# An antibody Fv against an OsmC family peroxiredoxin

A methionine on a surface loop is the most distinctive residue of this site on an OsmC family peroxiredoxin from Actinomycetes. Its flexible, nonpolar side chain lies between a proline-alanine pair and a phenylalanine, with acidic residues nearby. All structures and binding effects described here were computed, and none was measured.

Target sequence: MSVKPLKVTVTGTSESPTKLAVSVRDFSFVIDEPAMFGGEDAGPNPVEYALASLAGCMNVVIHLVAKEQGVDLRSLRLTVQGELDPSRLMALPTENRAGFEGIELIAEFDSDASTEDLDEVLRLAGLRCPVSDNLGNATPVVVRLAAPAELEETLAAV

Starting Fv: VH: QVQLEQSGAEVKKPGSSVKVSCKASGPISKSYHISWVRQAPGQGLEWMGRIDPKNGEANYAQKFQGRVTFTADKSTATSYMELRSLKSEDTAVYYCARTEKYEDLYVMLVWGLGTTVTVSS VL: DIVMTQSPLSLPVIPGEPASISCRSSQSLLKGKTNNYLDWYLQKPGQSPQLLIYLAAIRFSGVPDRFSGSGSGTDFTLTISRVEAEDVGVYYCLQNLPNYPPTFGGGTKLEIK

The predicted pose of the binder on its target:
């Protein structure tokens, strides 16, 4: 029995230079920028969603690992944070990369388990989390224009 | 387009108080504050403090601590600055500014037109 | 309080020429590795102040690209690559380092010769 790759698709329609209406399955939400970054503050911004995706993925994997290890979690609170230099985005001189220099996830457990057991849960969860893996390792990103056939499908809807 | 409408000019005697209003209209971000800045005739800008209208928490510059009070009325989108025990050196234009907050960054993006307060006997 | 010192106090320029305005703080405005908490404002004659630059170098939306900010730590510069008549006014730097009350520089009056 072979496992087929899981395909995940997210689509977005631009509503302004900063505002993107996003659809995934039956869900919709808005990505925007705060007013100081030229947006309408209609939703979290792109880098906030990147950190939120890590928090969400780690929440799932932490609970999976905790169950496998016999660790009972009454509650879990996650904080994810990072620092970035916006200069490259703004086409300003910098020696720093465009993205976060580093990302930290801080977990607060309500559990009777020892610190050592909770640390092991976090370590294993970090190794198994797809989003943690994408953020911690180089992942090829291909950016291209839509092919003519793809454009015809989109324009027919206009 | 956010706009800030300030109350009209005031002439006050030394020892009295003044209360300047600042009403916000248009789209309001979820993470804003109102800052108060004054400018005496022929002089520079002086930050007085800011208030978070959501919870009423205010921070005041040391110079004004004890003499100034900021308040906010969420139902009318109006913030107030009251300066007490007025002196002639309090003669100035008083600006309110909608201040956007992102993490620990505060930036005064939209300014009112100013309210002239003249203190003279 | 953090003291902000601007120079020059008055800057006469010829339209089309560059201009530079200096701002110096009594302590470092750098937090973390990259963020300098220094903003620049312009007050045109008879008008309220308007934001030009925040975080030392980031132009606010709609500000012409002839305006640029630079510097780090305690020394900052606002540069106008080619002064236009509409740039006349008083320029203020502002520090807003977290946990300190914001303070303005004394201002630099840009005027046409």
């Amino acid at each position: 029995m072979s496992v087929k790759p899981l395909k995940v698709t997210v689509t977005g329609t631009s509503e302004s230079p900063t505002k993107l209406a996003v659809s995934v399955r039956d869900f919709s939400f808005v990505i925007d920028e705060p007013a100081m970054f030229g947006g309408e503050d209609a939703g979290p911004n792109p880098v906030e969603y990147a950190l939120a995706s890590l928090a969400g993925c780690m929440n799932v994997v932490i609970h999976l690992v905790a169950k496998e290890q016999g660790v009972d979690l009454r509650s879990l609170r996650l904080t994810v944070q990072g620092e970035l230099d916006p200069s490259r985005l703004m086409a300003l001189p910098t020696e720093n990369r465009a993205g976060f220099e580093g990302i930290e996830l801080i977990a607060e457990f309500d559990s009777d388990a020892s610190t050592e057991d909770l640390d092991e849960v976090l370590r294993l969860a970090g190794l198994r989390c797809p989003v943690s893996d994408n953020l911690g390792n180089a992942t090829p990103v291909v950016v291209r224009l839509a092919a003519p056939a793809e454009l015809e499908e989109t324009l027919a809807a206009v | 387009q956010v706009q800030l409408e300030q109350s009209g000019a005031e002439v006050k005697k030394p020892g009295s108080s003044v209360k300047v209003s600042c009403k916000a209209s248009g789209p309001i971000s979820k993470s804003y504050h109102i800052s108060w800045v004054r400018q005496a005739p022929g002089q520079g800008l002086e930050w007085m403090g800011r208030i978070d209208p959501k919870n009423g928490e205010a921070n005041y510059a040391q110079k004004f601590q004890g003499r100034v009070t900021f308040t906010a009325d969420k139902s009318t989108a109006t913030s107030y600055m009251e300066l007490r025990s007025l002196k002639s050196e309090d003669t100035a234009v008083y600006y309110c500014a909608r201040t956007e907050k992102y993490e620990d960054l505060y930036v005064m993006l939209v300014w009112g037109l100013g309210t002239t307060v003249t203190v003279s006997s | 309080d953090i003291v902000m010192t601007q120079s020059p106090l008055s800057l006469p320029v010829i339209p089309g020429e560059p201009a530079s305005i200096s701002c110096r703080s009594s302590q470092s405005l750098l937090k973390g590795k990259t963020n300098n908490y220094l903003d620049w404002y312009l007050q045109k004659p008879g008008q309220s102040p308007q934001l030009l630059i925040y975080l030392a170098a980031i132009r606010f939306s709609g500000v012409p690209d002839r305006f640029s900010g630079s510097g780090s730590g305690t020394d900052f510069t606002l540069t106008i690559s080619r002064v236009e008549a509409e740039d006349v006014g008083v320029y203020y730097c502002l520090q807003n380092l977290p946990n300190y009350p914001p303070t303005f520089g004394g201002g630099t009056k840009l005027e046409i010769k």

Numbering is sequential along each chain. Antibody residues are marked VH or VL, and unmarked residues belong to the target. Each round mutated the incumbent, the best design up to that point.

## Around the Met36 loop

In round 1, owing to VH Glu100Leu + VL Thr34Asn + VL Asn35Trp, the complex was predicted to weaken greatly. In the starting design, VH Glu100 of CDR-H3 rested against Ala35, while in CDR-L1, VL Thr34 lay on Asp85 and VL Asn35 grazed Pro86. The variant could not be placed reliably on the target, so no mutation could be singled out. The starting design remained the incumbent.

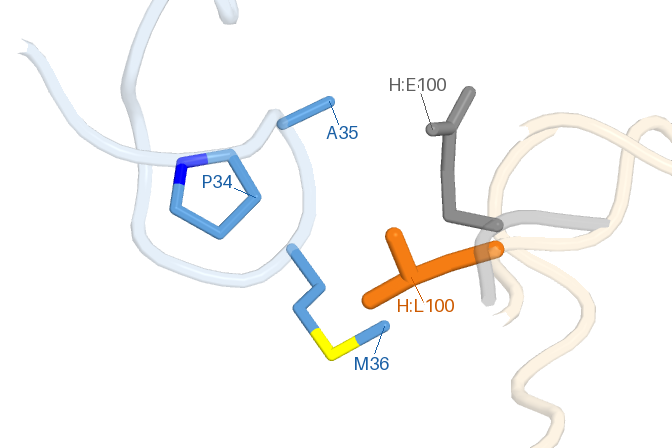
VH Glu100Leu, laid onto the earlier pose near Pro34, Ala35 and Met36, with the old side chain gray, the new one orange and target residues blue. Throughout, dashed lines are the polar contacts of just the one model drawn; only those that persist from model to model count as bonds in the text.

Once VH Leu105Ile was in the sequence in round 2, predicted affinity was higher. Both leucine and isoleucine packed against Met36 from this CDR-H3 position, and VH Leu109 actually lost its contact with that methionine. Isoleucine branches closer to the backbone and may have fitted or steadied the loop better, although the contacts do not explain the gain. This variant became the incumbent.

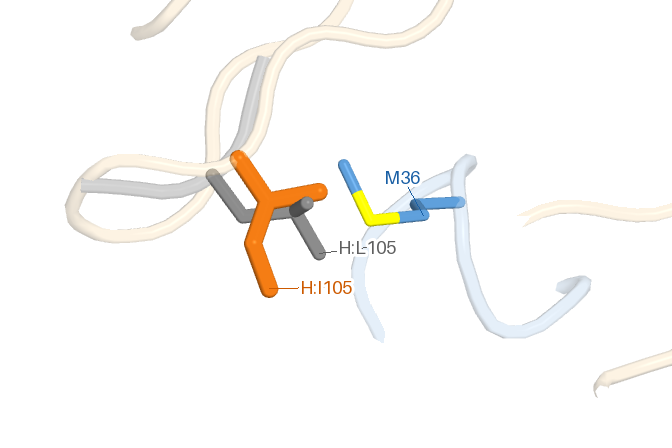
VH Leu105Ile beside Met36.

For binding to the target, round 3's VH Ile105Leu + VL Tyr54Phe was predicted to be about neutral. At framework position VL 54, phenylalanine kept the ring contacts with Met36 and Phe37 but lacked the hydroxyl that had bonded to the Met36 backbone. The restored VH Leu105 still touched Met36, and VH Leu109 and VL Phe60 now packed there too. Meanwhile, VH Tyr102 lost its hydrogen bond to Glu48, and VH Glu100 came near the like-charged Asp41. Gains and losses may have cancelled, and neither mutation was kept.

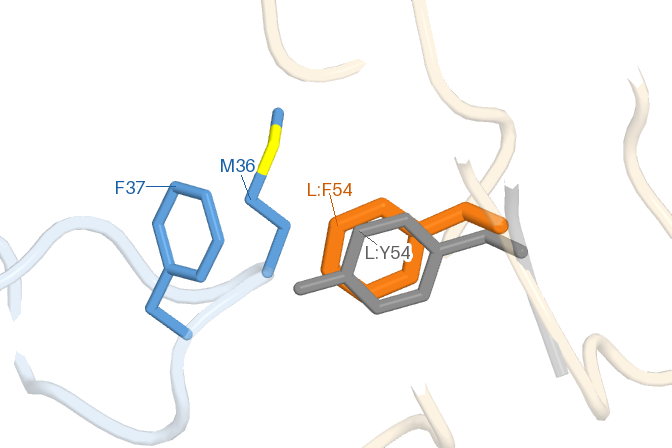
VL Tyr54Phe with Met36 and Phe37.

## Asn45, Glu48 and the neighbouring nonpolar surface

In round 4, the interaction between the target and the VH Tyr102Arg + VL Lys33Glu + VL Phe60Ile variant was predicted to suffer badly. VH Tyr102 in CDR-H3 had packed against Pro34, Met36, Phe37 and Glu48 while hydrogen bonding to Asn45 and Glu48. VL Lys33 had only brushed Glu101, and VL Phe60 in CDR-L2 had skimmed Ala35 and Met36. No dependable pose emerged, and the variant was dropped. Losing the well-connected tyrosine was the likeliest cause, though placing a glutamate near Glu101 could have contributed.

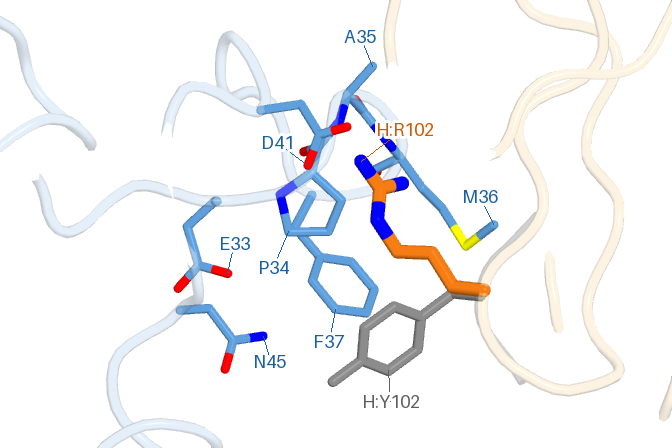
VH Tyr102Arg, laid onto the earlier pose among Glu33, Pro34, Ala35, Met36, Phe37, Asp41 and Asn45.

Owing to VH Tyr102Phe + VL Ile58Val + VL Phe60Trp in round 5, the modelled complex weakened sharply. The two CDR-L2 positions had made only glancing contacts, VL Ile58 with Pro86, Met90 and Leu92. Phenylalanine at VH 102 preserved the ring but removed the hydroxyl available to Asn45 and Glu48, which suggests that this polar tip mattered. With three mutations and no trustworthy pose, that remained an inference. The incumbent stood.

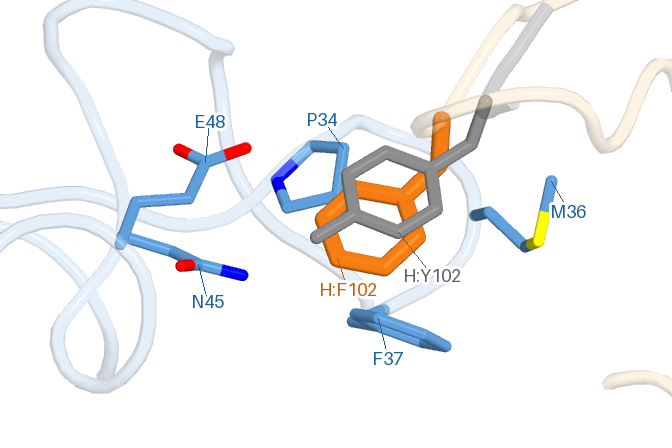
VH Tyr102Phe with Pro34, Met36, Phe37, Asn45 and Glu48.

## The loop backbone, Asp41 and the Glu83 patch

Once round 6 introduced VH Glu100Asp + VL Thr34Phe, predicted affinity rose. Where glutamate had merely touched Ala35, the shorter aspartate packed against Ala35 and Met36 and hydrogen bonded to the backbone of both. A carboxylate suits exposed backbone NH groups, provided it sits at the right distance.

VL Phe34 extended the threonine's contact with Asp85 across Glu83, Leu84, Asn96 and Glu101, showing how a ring can lie over the carbon portions of polar residues. VL Lys33 also gained a salt bridge to Glu101, and VH Leu109 returned to Met36. Both mutations were carried forward, with their separate shares unknown.

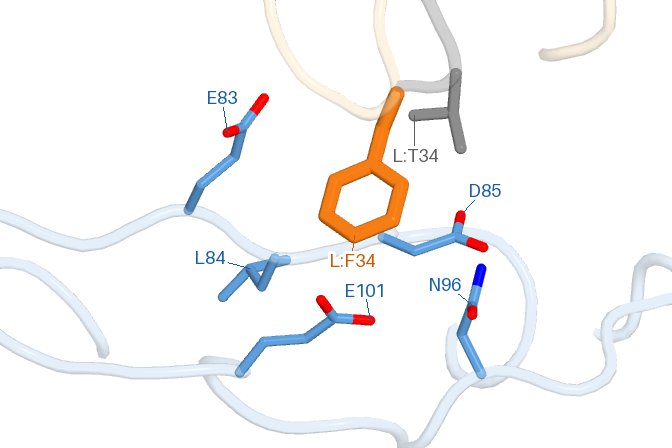
VL Thr34Phe with Glu83, Leu84, Asp85, Asn96 and Glu101.

For binding, VH Lys30Pro + VL Lys31Arg in round 7 was computed to be roughly neutral. In CDR-H1, proline traded the backbone hydrogen bond from VH Lys30 to Asp41 for simple packing. VH Ser31 picked up a hydrogen bond to Asp41, perhaps compensating. VL Lys31 had hardly reached Glu83, and arginine found no lasting partner. The incumbent was retained.

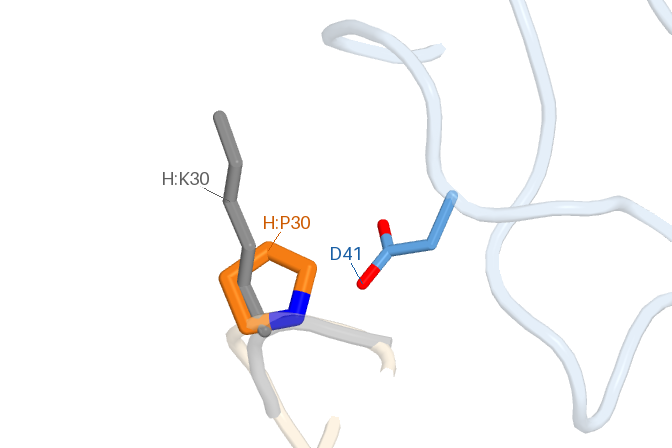
VH Lys30Pro beside Asp41.

In round 8, the interaction between the target and the VL Lys33Thr + VL Tyr54His variant was essentially unaffected in the prediction. VL Thr33 gave up the salt bridge to Glu101 but kept the backbone hydrogen bond to Glu83 and added a side-chain one. VL His54, another ring with a polar group, reproduced the tyrosine's bond to the Met36 backbone and its packing on Met36 and Phe37. These looked like workable substitutes, but neither was adopted.

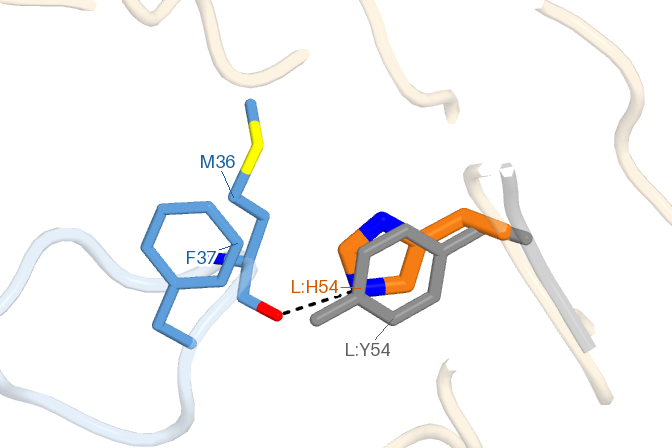
VL Tyr54His with Met36 and Phe37.

## The acidic residues of the site

Owing to VH Lys101Glu + VH Tyr102Arg + VL Ile58Leu in round 9, the complex was expected to weaken severely. VH Arg102 formed a salt bridge with Glu48, bonded to Asn45 and touched Pro34, but abandoned Met36 and Phe37. VH Asp100 also lost its backbone bonds to Ala35 and Met36. VH Glu101 lost the lysine's faint contact with Met36, while VL Leu58 settled against Pro86. Pairing charges apparently could not make up for a loosened hold on the loop, and the variant was set aside.

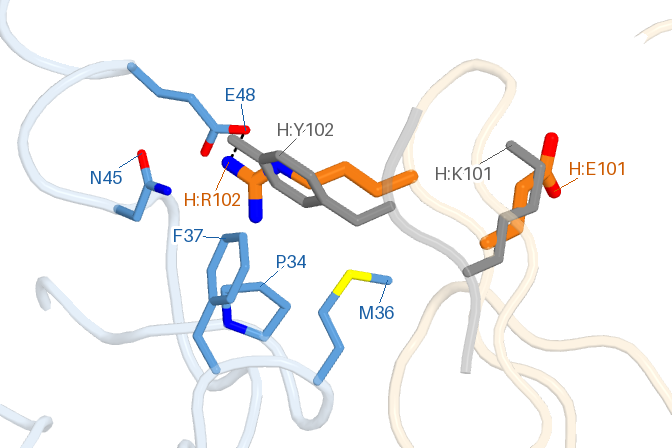
VH Tyr102Arg and VH Lys101Glu with Pro34, Met36, Phe37, Asn45 and Glu48.

Once VH Asp100Glu + VL Phe34Asp was in place in round 10, predicted affinity was far lower. Glutamate at VH 100 again only touched Ala35, without the backbone bonds. VL Asp34 hydrogen bonded to Asn96 but surrendered the ring's broad packing and put a negative charge beside Asp85. The backbone bond from VL Lys33 to Glu83 also disappeared. Either mutation could have hurt, and both were discarded.

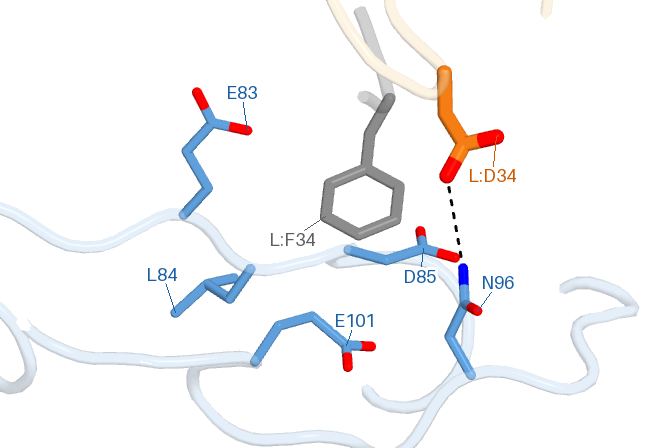
VL Phe34Asp with Glu83, Leu84, Asp85, Asn96 and Glu101.

## The rim of the interface

For binding to the target, round 11's VH Ser29Thr + VL Asn35Thr + VL Phe60Trp was predicted to be beneficial. VH Thr29 packed on Asp41 as serine had, while nearby VH Ser31 gained backbone and side-chain hydrogen bonds to it. VL Thr35 lightly touched Glu83, and VL Phe34 gained a backbone bond to that residue. The larger VL Trp60 turned a marginal contact with Ala35 and Met36 into real packing, although VL Tyr54 lost Phe37.

All three mutations entered the incumbent, and none could be credited alone. The presence of VL Trp60 here made it a less likely culprit in round 5.

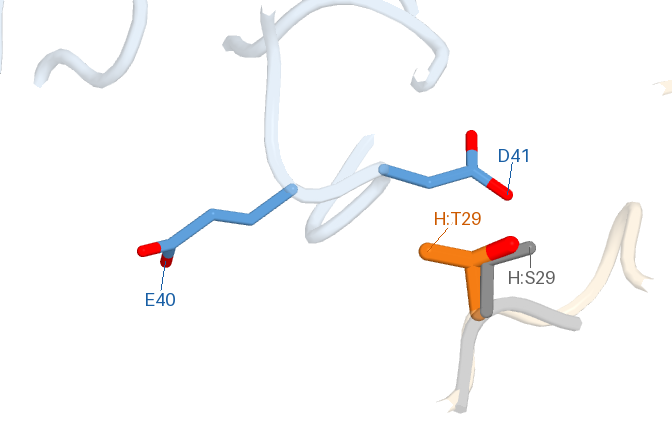
VH Ser29Thr near Glu40 and Asp41.

In round 12, the modelled interaction between the target and the VH Thr29Ser + VH Val107Ile + VL Gly32Asp variant suffered heavily. VH Ser29 still touched Asp41, and VH Ile107 in CDR-H3 packed on Met36 as valine had, though VH Leu109 lost that contact. VL Asp32 pressed a carboxylate against Glu83, which glycine had scarcely approached. Repulsion was a plausible cause, as was the loss of glycine's flexibility in CDR-L1. The incumbent stayed.

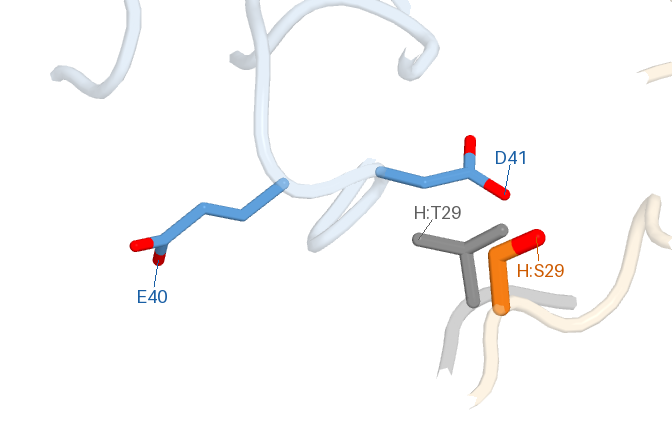
VH Thr29Ser near Glu40 and Asp41.

## CDR-H3 and the light chain against Ala35 and Met36

Owing to VH Asp100Tyr + VL Gly32Pro + VL Phe34Tyr in round 13, the predicted complex became much weaker. Tyrosine at VH 100 removed the carboxylate that had held the Ala35 and Met36 backbone. Proline would stiffen CDR-L1 near Glu83, and VL Tyr34 added a hydroxyl to the ring covering that patch. Without a credible pose, these effects could not be separated, and nothing was carried forward.

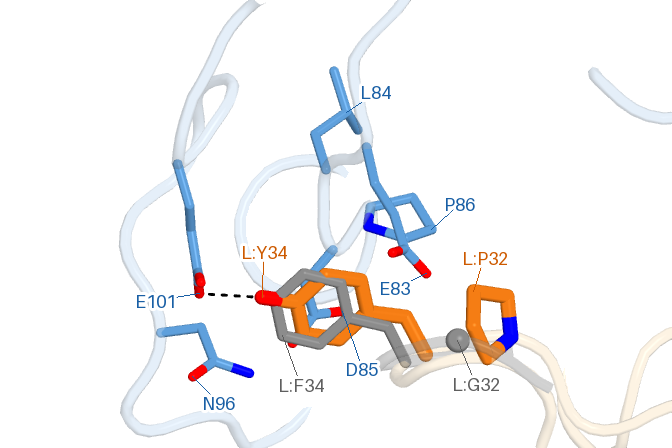
VL Phe34Tyr and VL Gly32Pro with Glu83, Leu84, Asp85, Pro86, Asn96 and Glu101.

Once VH Asp100Trp alone was introduced in round 14, predicted affinity fell steeply. The variant had no reliable pose, and this time the loss belonged to one position. Tryptophan could not mimic the aspartate's bonds to the Ala35 and Met36 backbone, and it was probably too bulky as well. Aspartate was kept.

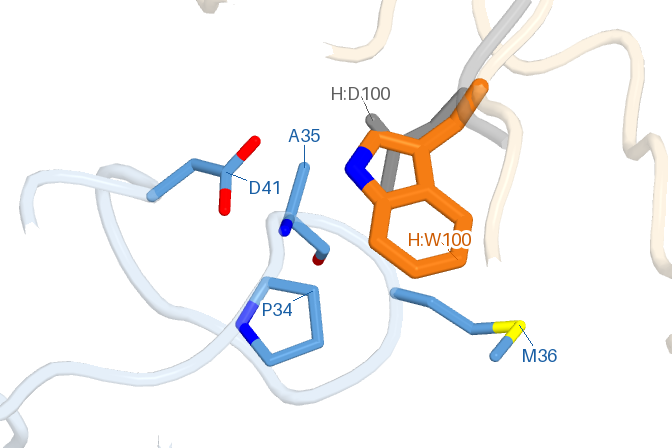
VH Asp100Trp near Pro34, Ala35, Met36 and Asp41.

For binding, VH Asp100Pro + VL Gly32Asp + VL Tyr54Met in round 15 was computed to be strongly detrimental. VH Pro100 merely touched Ala35, and VL Met54 packed on Met36 and Phe37 without a hydrogen bond, so neither position held the loop's backbone. VL Asp32 again crowded the like-charged Glu83. The backbone bonds from VH Lys30 to Asp41 and from VL Lys33 to Glu83 also vanished, as did VH Leu109's contact with Met36. The damage appeared widespread, and the variant was rejected.

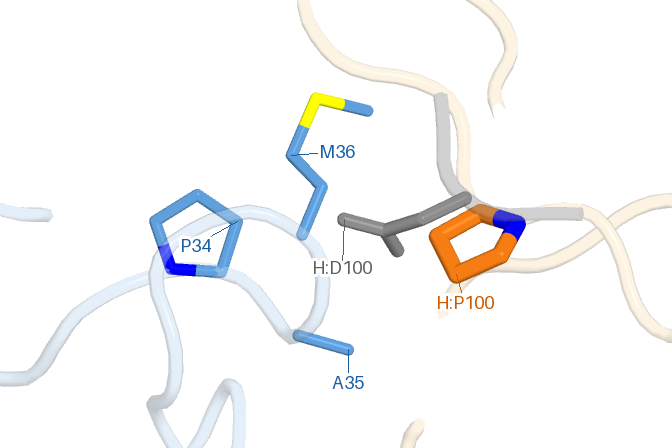
VH Asp100Pro with Pro34, Ala35 and Met36.

In round 16, the interaction between the target and the VH Tyr102Pro + VL Tyr54Trp + VL Ala57Pro variant was predicted to suffer greatly. Proline at VH 102 offered neither the ring nor the hydroxyl that had linked the Met36 loop to Asn45 and Glu48. Tryptophan added bulk at VL 54 beside Met36, and the other proline constrained CDR-L2 where alanine had grazed Leu92. No convincing pose was available to distinguish these explanations, and the incumbent held.

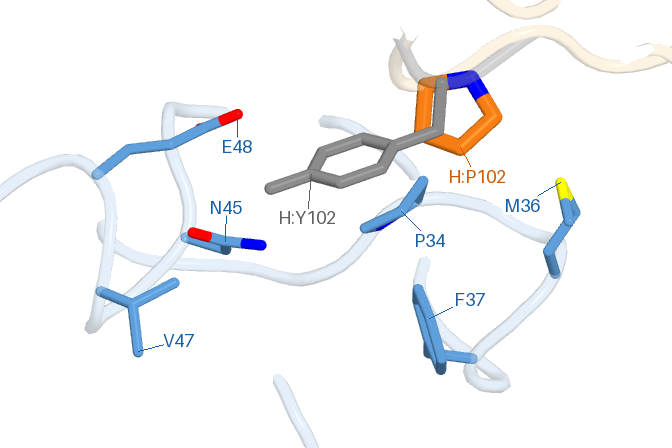
VH Tyr102Pro with Pro34, Met36, Phe37, Asn45, Val47 and Glu48.

## What this target wants from a binder

The best design was the one from round 11, carrying VH Ser29Thr + VH Glu100Asp + VH Leu105Ile + VL Thr34Phe + VL Asn35Thr + VL Phe60Trp. Its interface was modelled with confidence, and its predicted binding was far better than that of the starting design.

Final Fv: VH: QVQLEQSGAEVKKPGSSVKVSCKASGPITKSYHISWVRQAPGQGLEWMGRIDPKNGEANYAQKFQGRVTFTADKSTATSYMELRSLKSEDTAVYYCARTDKYEDIYVMLVWGLGTTVTVSS VL: DIVMTQSPLSLPVIPGEPASISCRSSQSLLKGKFTNYLDWYLQKPGQSPQLLIYLAAIRWSGVPDRFSGSGSGTDFTLTISRVEAEDVGVYYCLQNLPNYPPTFGGGTKLEIK

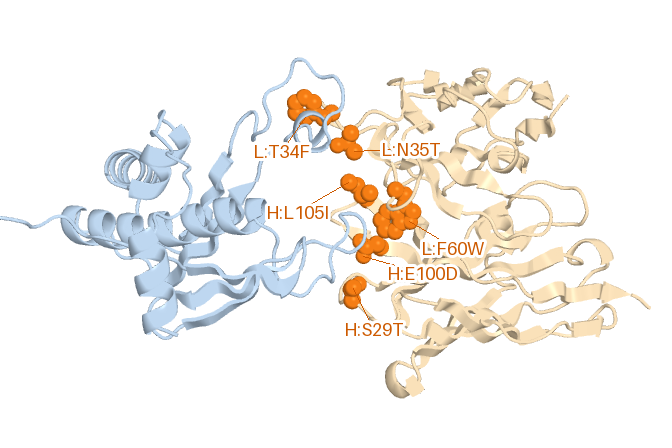
The whole final complex, with the target pale blue, the Fv pale orange and side chains that differ from the start shown as orange spheres.

The predictions favored enclosing Met36 in nonpolar side chains, supplied by VH Ile105, VH Val107, VH Leu109 and VL Trp60, while aspartate at VH 100 bonded to the loop's backbone. They favored tyrosine at VH 102, where one residue could pack on Pro34, Met36 and Phe37 and also hydrogen bond to Asn45 and Glu48. Every variant that replaced it fared far worse, though always alongside other mutations.

At the flanks, the favored design spread phenylalanine at VL 34 over the Glu83 patch and met Asp41 with small hydroxyl-bearing residues and backbone bonds from CDR-H1. VL 54 seemed to accept tyrosine, phenylalanine or histidine, and the lysines at VH 30, VL 31 and VL 33 appeared replaceable.

The predictions argued most directly against bulk at VH 100. They also cautioned against trading the ring at VH 102 for a salt bridge, and against acidic side chains at VL 32 or VL 34, which face the target's own carboxylates.